The binder, a nanobody, covers a mostly helical surface of a GntR family transcriptional regulator from Bacillota, where aromatic side chains lie among charged ones.

Target sequence: MSLLDHENDNEGQNSLGNKIFRKLQDDILNGKYEPGDVLTETKLSEELGVSRTPIREALKQLELEGLVKTTPGSKRVIVQGITEQDIEDIYTIRMMIEGLAARWAAEKITPEEAKMLKEVVDFEEFYTMKGGNAGNLIKIDSKFHDLVFKASKSRPLIHILSTFHHYVQSARRASFSTPGRAQKVFEEHKAIAQAIIDKDPDLAEKLTTQHVKNARDNLLMQKKLREMKKNKKSKIDSEKQEE

Starting nanobody: EVQLVESGGGLVQPGGSLRLSCAASGRDVSDLFVAWYRQAPGKGRELVAGIKPDGGAKYADSVKGRFTISRDNAKNTLYLQMNSLRPEDTAVYYCAAVQEVDDEPEPPLDYFRFYWGQGTLVTVSS

The two are predicted to dock like this:
Amino acid sequence: MSLLDHENDNEGQNSLGNKIFRKLQDDILNGKYEPGDVLTETKLSEELGVSRTPIREALKQLELEGLVKTTPGSKRVIVQGITEQDIEDIYTIRMMIEGLAARWAAEKITPEEAKMLKEVVDFEEFYTMKGGNAGNLIKIDSKFHDLVFKASKSRPLIHILSTFHHYVQSARRASFSTPGRAQKVFEEHKAIAQAIIDKDPDLAEKLTTQHVKNARDNLLMQKKLREMKKNKKSKIDSEKQEE
Amino acid sequence: EVQLVESGGGLVQPGGSLRLSCAASGRDVSDLFVAWYRQAPGKGRELVAGIKPDGGAKYADSVKGRFTISRDNAKNTLYLQMNSLRPEDTAVYYCAAVQEVDDEPEPPLDYFRFYWGQGTLVTVSS
């Protein structure tokens, strides 16, 4: 009998609940579970091969974060996820506060952090020149922003902005599919990094606020294009029905 | 770990040629993204040329057609052939390698590890 089996009984259930929470959170954010889907403790227990207790704990944490909800009089759990309106709201909040993180990063960045920030931007340039793998572009984007957030030295900003970036990861991933977007994002990151390295807080804040605004404008443009395609299809169907 | 040692820099007249070498140890250059960077006096470091594991090469516009990046996997060495050199090519040239690190747990911050050589000086002057 393994010592790990004895040592893990109580600690393993706390860690297991957290692992289940993170797995279900990612499944919701990546779209494996869609808004309106029903989750039950029994089905998840069977799928994951674990007892109901850590699953119930994970579902409670998901409800506290607003990713699922219960209906009155029912024990069924309904997936909410991050809605299109939530994504738009997050981008609006990011426009108001993400520039502050860049301002404080410019004021507080250490030489070692500045070196790392420069290295990430140099690598991003290389990937952009090569027509880089979309998966690597998302990872590089995440690394860039994490370095800026950490250089702000603000635990609340780091936490809030990292959470927001995670919640909108599908929108961030989709943005790199827009022609020319990867190059534009790189140029924006290069300028932001240079302002931070040069210790120019006003410019760092201005450039970062514009960067988030550009990302929000791209999100809204994609929505408008989907609506235009939907309206054209509806008009065609109406013309067919009138015949 | 990856170590990179550049050589081949020196003084050359405009229009001349130089070949830079970067000997790597610790990992095969065939498994890495490898590149040459340069830093001119009073300026920031810039990417000159890169080559990915599958052999695809890319060049900065300022050197396209004059510089050629290549590698010799048997010698674990990266090369930069520099032709038609100009005074504005004067810089310290650095070999760089990027190792993709598999780190699926949080944080995703350690996806990439960067290695740099010590640099080799190229001076283009009459």

All structures and effects on binding here are computed predictions rather than measurements. Residues are numbered sequentially along each chain, not by an antibody scheme. Each design is compared with its parent, the best design so far.

## Design 1: A57P

Binder Ala57, in CDR2, has no steady contact with the target. Does the A57P variant bind better or worse than the parent?

Result: Better; predicted binding improves, and A57P is carried forward. Pro57 makes no steady contact either, so contacts do not explain the gain. Proline restricts the backbone and may help hold CDR2 in a suitable shape.

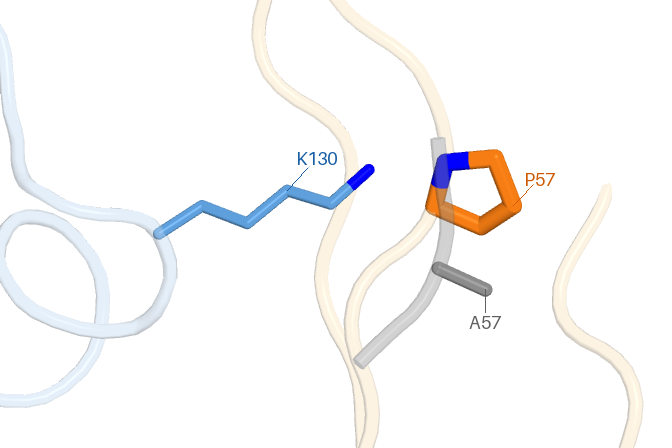
A57P near target Lys130, with the old side chain gray, the new one orange and target residues blue. Here and below, any dashes link polar atoms that lie close in one sampled model; a bond that most other predictions lack is treated as absent in the text.

## Design 2: F114E

Binder Phe114, in CDR3, rests against target Glu119, Val120 and Phe123. In which direction, if any, does F114E move binding?

Result: Steeply downward in the prediction, so the parent stays. The variant cannot be placed on the target with confidence. Glutamate probably fails to replace the ring's nonpolar packing, and it would bring a negative charge close to target Glu119.

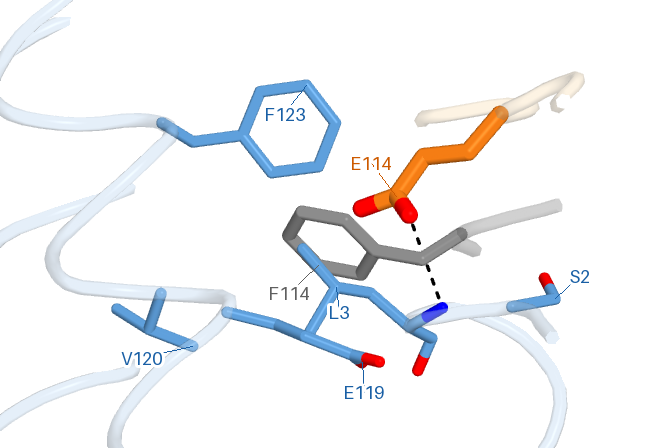
F114E with target Glu119, Val120 and Phe123, plus Ser2 and Leu3.

## Design 3: F33Y

Binder Phe33, in CDR1, meets the target's aromatic cluster of Phe123, Phe126 and Tyr127. How does F33Y affect the bound state?

Result: The modelled bound state is greatly stabilised, and F33Y joins A57P in the parent. Tyr33 touches the same three residues, so the packing partners alone do not explain the gain. The added hydroxyl may find a polar partner in nearby target Asn136 while the ring keeps its place.

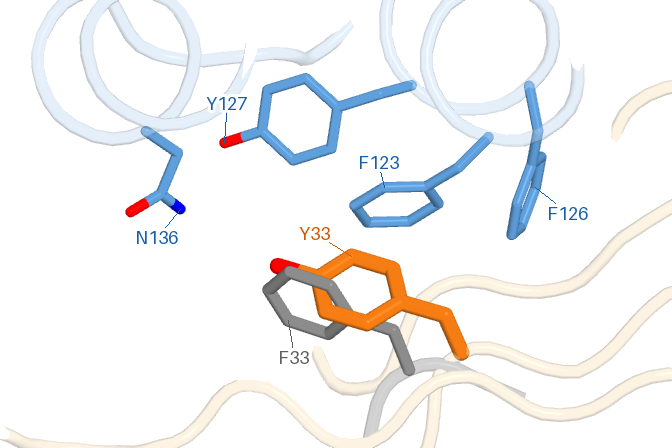
F33Y among target Phe123, Phe126, Tyr127 and Asn136.

## Design 4: F112H

Binder Phe112, in CDR3, lies against target Phe123, Lys139 and Ile140. Does the F112H variant lose affinity?

Result: Yes, much of the predicted affinity is lost, and Phe112 stays. No reliable bound arrangement emerges. Histidine is aromatic but smaller and more polar, which likely suits it poorly to a surface formed by a phenyl ring, an isoleucine and the hydrocarbon stem of a lysine.

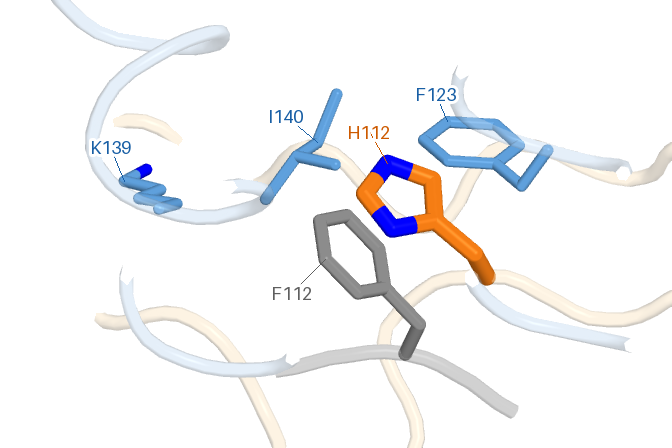
F112H beside target Phe123, Lys139 and Ile140.

## Design 5: F112M

The same binder ring, contacting target Phe123, Lys139 and Ile140, now becomes methionine. Is there any binding benefit from F112M?

Result: None. It is a large predicted liability, and the parent stands. Met112 reaches the same three residues, and binder Tyr111 gains contact with target Ser142. However, binder Arg45 loses its salt bridge to target Asp122, and binder Lys52 its hydrogen bond to the backbone of target Tyr127. Taken with histidine, this suggests that the site needs both a flat ring and nonpolar character.

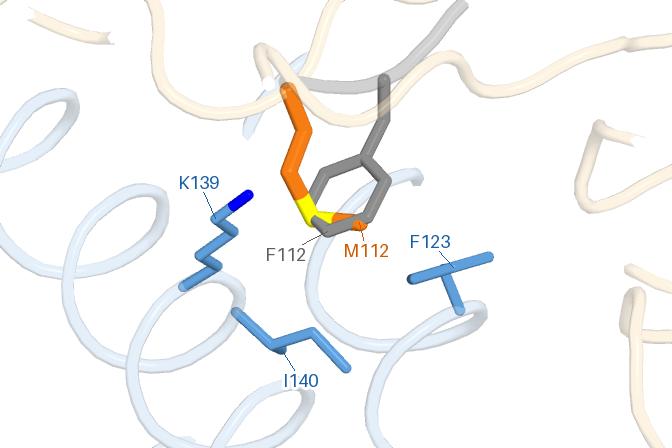
F112M beside target Phe123, Lys139 and Ile140.

## Design 6: F114E

In the parent that now carries Tyr33, binder Phe114 still contacts target Glu119, Val120 and Phe123. Would F114E be a gain or a loss in this background?

Result: A large predicted loss, and Phe114 is retained. Again the complex cannot be modelled with confidence. The improvement in CDR1 apparently cannot make up for trading this ring for a charge.

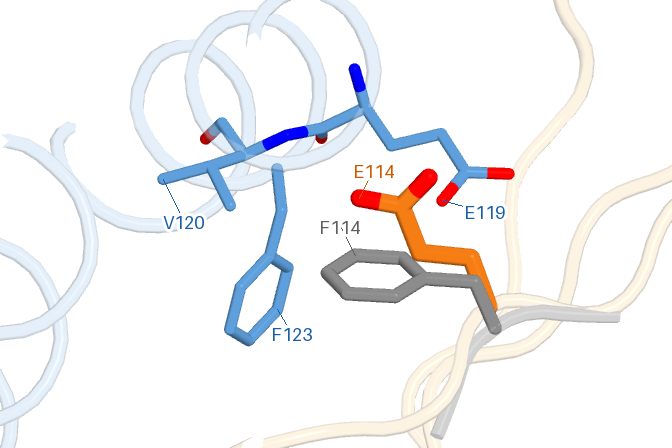
F114E, with the variant laid onto the earlier design's pose, beside target Glu119, Val120 and Phe123.

## Design 7: E106P

Binder Glu106, in CDR3, has no consistent partner on the target. Does the E106P variant bind better or worse than the parent?

Result: Neither; predicted binding is about the same, and the mutation is not kept. Pro106 also finds no steady partner. The glutamate seems to contribute little, and stiffening the loop here brings no evident advantage.

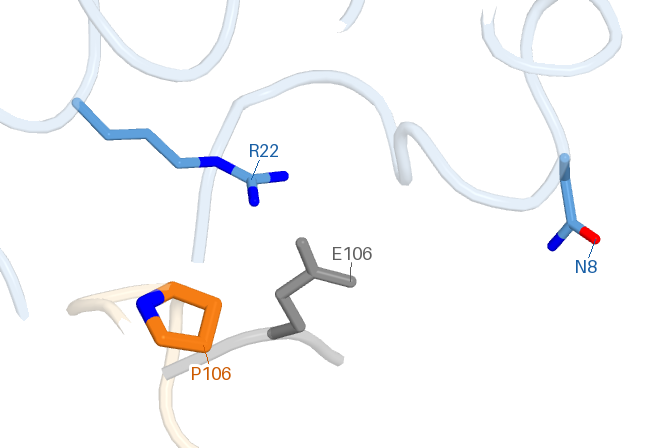
E106P with target Asn8 and Arg22.

## Design 8: E106H

The same unengaged binder Glu106 becomes histidine. Which way, if at all, does binding shift with E106H?

Result: Upward; computed binding improves, and E106H enters the parent. His106 packs against target Arg22, Asp26 and His166, and hydrogen bonds to Asp26 and the backbone of Arg22. Binder Asp110 also gains a salt bridge to target Lys143. A compact ring that can donate and accept hydrogen bonds probably anchors the loop where glutamate and proline do not.

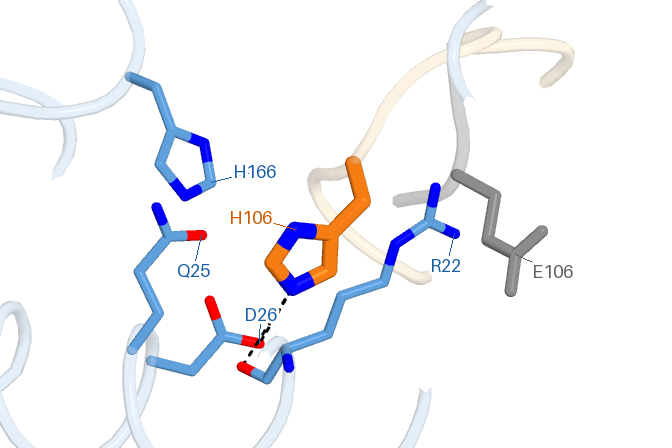
E106H, with the old binder laid onto the new pose, among target Arg22, Gln25, Asp26 and His166.

## Design 9: H106Y

Binder His106 touches target Arg22, Asp26 and His166, hydrogen bonding to the first two. Does H106Y cost affinity?

Result: Yes, predicted affinity falls, so His106 stays. Tyr106 contacts only target Arg22 and makes neither hydrogen bond. Binder Lys58 also loses its hydrogen bond to the backbone of target Lys130, and binder Leu109 its contact with target Ser142. Tyrosine is probably too long to put its polar group where histidine's nitrogens sit.

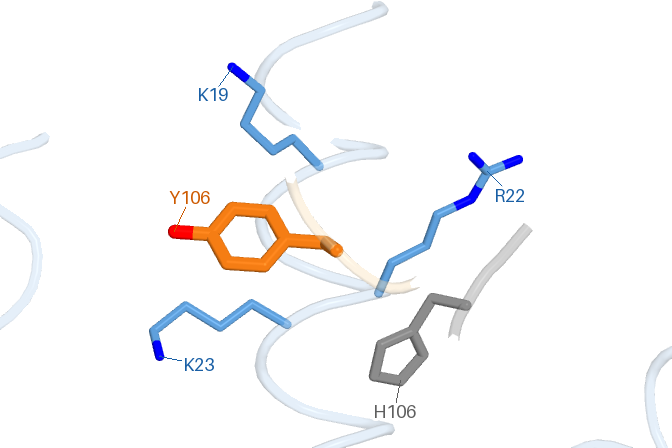
H106Y, with the old binder laid onto the new pose, near target Lys19, Arg22 and Lys23.

## Design 10: Y59H

Binder Tyr59, in CDR2, only grazes target Met129. Does Y59H bring any binding benefit?

Result: No benefit and no harm are predicted, and the parent is unchanged. His59 grazes the same methionine. The hydrogen bond from binder Lys58 to the backbone of target Lys130 disappears, which suggests that this bond matters little.

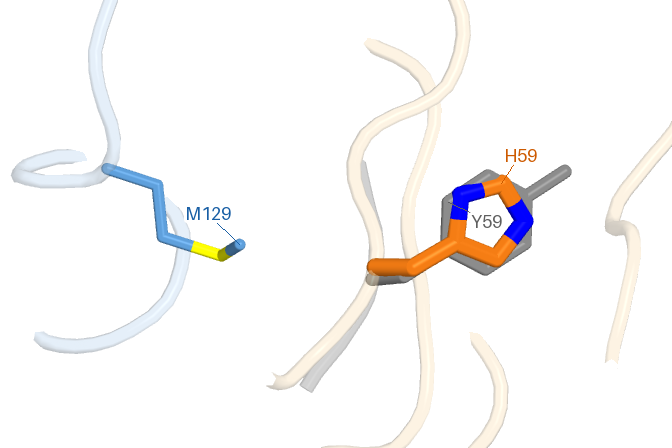
Y59H next to target Met129.

## Design 11: Y59W

Binder Tyr59, with its light touch on target Met129, now takes a larger ring. Is Y59W a gain or a loss for binding?

Result: Neither one in the prediction, and Tyr59 remains. Trp59 still only brushes target Met129. With smaller and larger rings faring alike, this position appears peripheral to the interface.

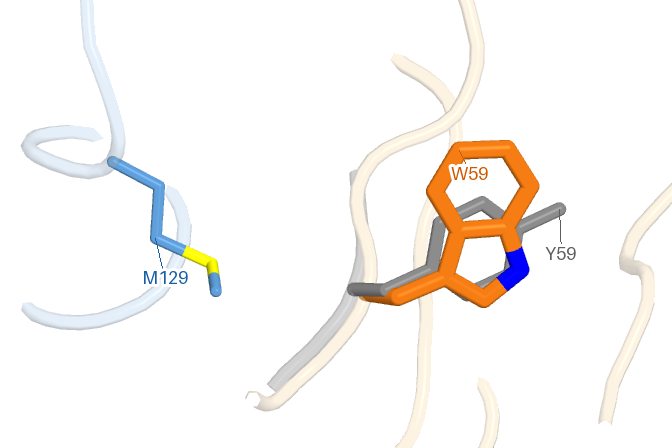
Y59W next to target Met129.

## Design 12: V34T

Binder Val34, in CDR1, makes marginal contact with target Phe126. Does the V34T variant bind better or worse than the parent?

Result: Neither; expected binding is about the same, and Val34 stays. Thr34 keeps the marginal contact, likely because the two side chains have similar shapes. Binder Lys64 comes near the like charge of target Lys130, while binder Lys58 loses its hydrogen bond to that residue and binder Leu109 leaves target Ser142, all without evident cost.

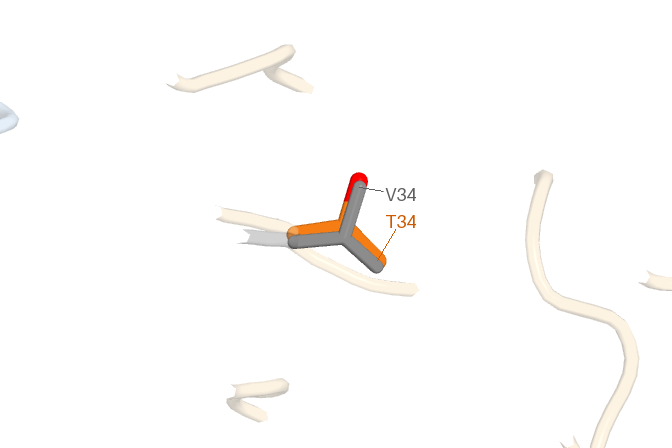
V34T, with no target residue close enough to be drawn.

## Design 13: Y33E

In the current parent, binder Tyr33 sits against target Phe123, Phe126 and Tyr127 and hydrogen bonds to target Asn136. In which direction, if any, does Y33E take binding?

Result: Downward; predicted binding deteriorates sharply, and Tyr33 is kept. Glu33 still touches target Phe126 and Tyr127 and hydrogen bonds to the latter, but loses Phe123 and Asn136. Binder Lys52 lets go of target Tyr127, and binder Glu100 loses its hydrogen bond to target Asn136.

New packing, from binder Tyr37 and Ala96 to target Phe123 and from binder Phe112 to target Tyr127, does not compensate. The cluster seems to favor a ring with a neutral polar tip over either a bare ring or a charged chain.

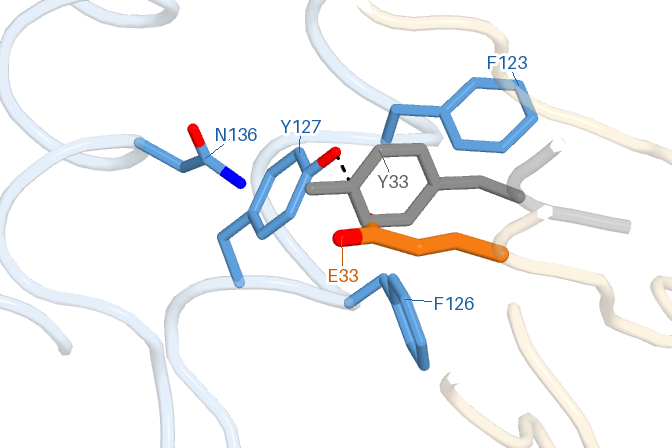
Y33E among target Phe123, Phe126, Tyr127 and Asn136.

## Design 14: H106D

Binder His106, nestled against target Arg22, Asp26 and His166, becomes aspartate. What is the impact of H106D on the bound state?

Result: The modelled bound state is strongly destabilised, and the parent stands. Asp106 scarcely reaches target Arg22, and binder Leu109 loses contact with target Ser142. Aspartate lacks histidine's ring and hydrogen bond donor, and its charge may be repelled by target Asp26.

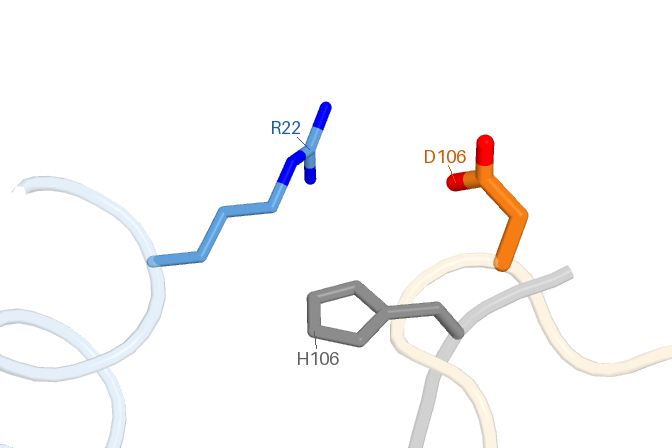
H106D, with the old binder laid onto the new pose, near target Arg22.

## What this target wants

The best design carries F33Y/A57P/E106H and is predicted to bind far better than the start, with a confidently modelled interface.

Final nanobody: EVQLVESGGGLVQPGGSLRLSCAASGRDVSDLYVAWYRQAPGKGRELVAGIKPDGGPKYADSVKGRFTISRDNAKNTLYLQMNSLRPEDTAVYYCAAVQEVDDEPHPPLDYFRFYWGQGTLVTVSS

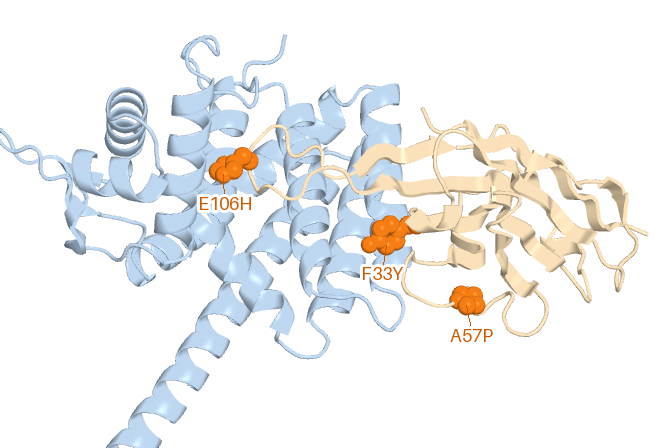
The final complex, with the target pale blue, the binder pale orange and the side chains that differ from the start as orange spheres.

The predictions favor an aromatic core around target Phe123. Binder position 33 does best with tyrosine, which combines ring packing with a hydrogen bond to target Asn136, while positions 112 and 114 favor phenylalanine over the replacements tried. Salt bridges flank this core, from binder Arg45, Glu100 and Asp110 to target Asp122, Lys139 and Lys143 respectively, though no mutation tests them directly.

At binder position 106, the predictions favor histidine, which fits the polar site formed by target Arg22, Asp26 and His166. Proline is preferred at binder position 57, possibly for loop shape, while the changes tried at 34 and 59 make little difference.

The choices predicted to hurt are glutamate at binder positions 33 and 114, histidine or methionine at 112, and aspartate or tyrosine in place of His106.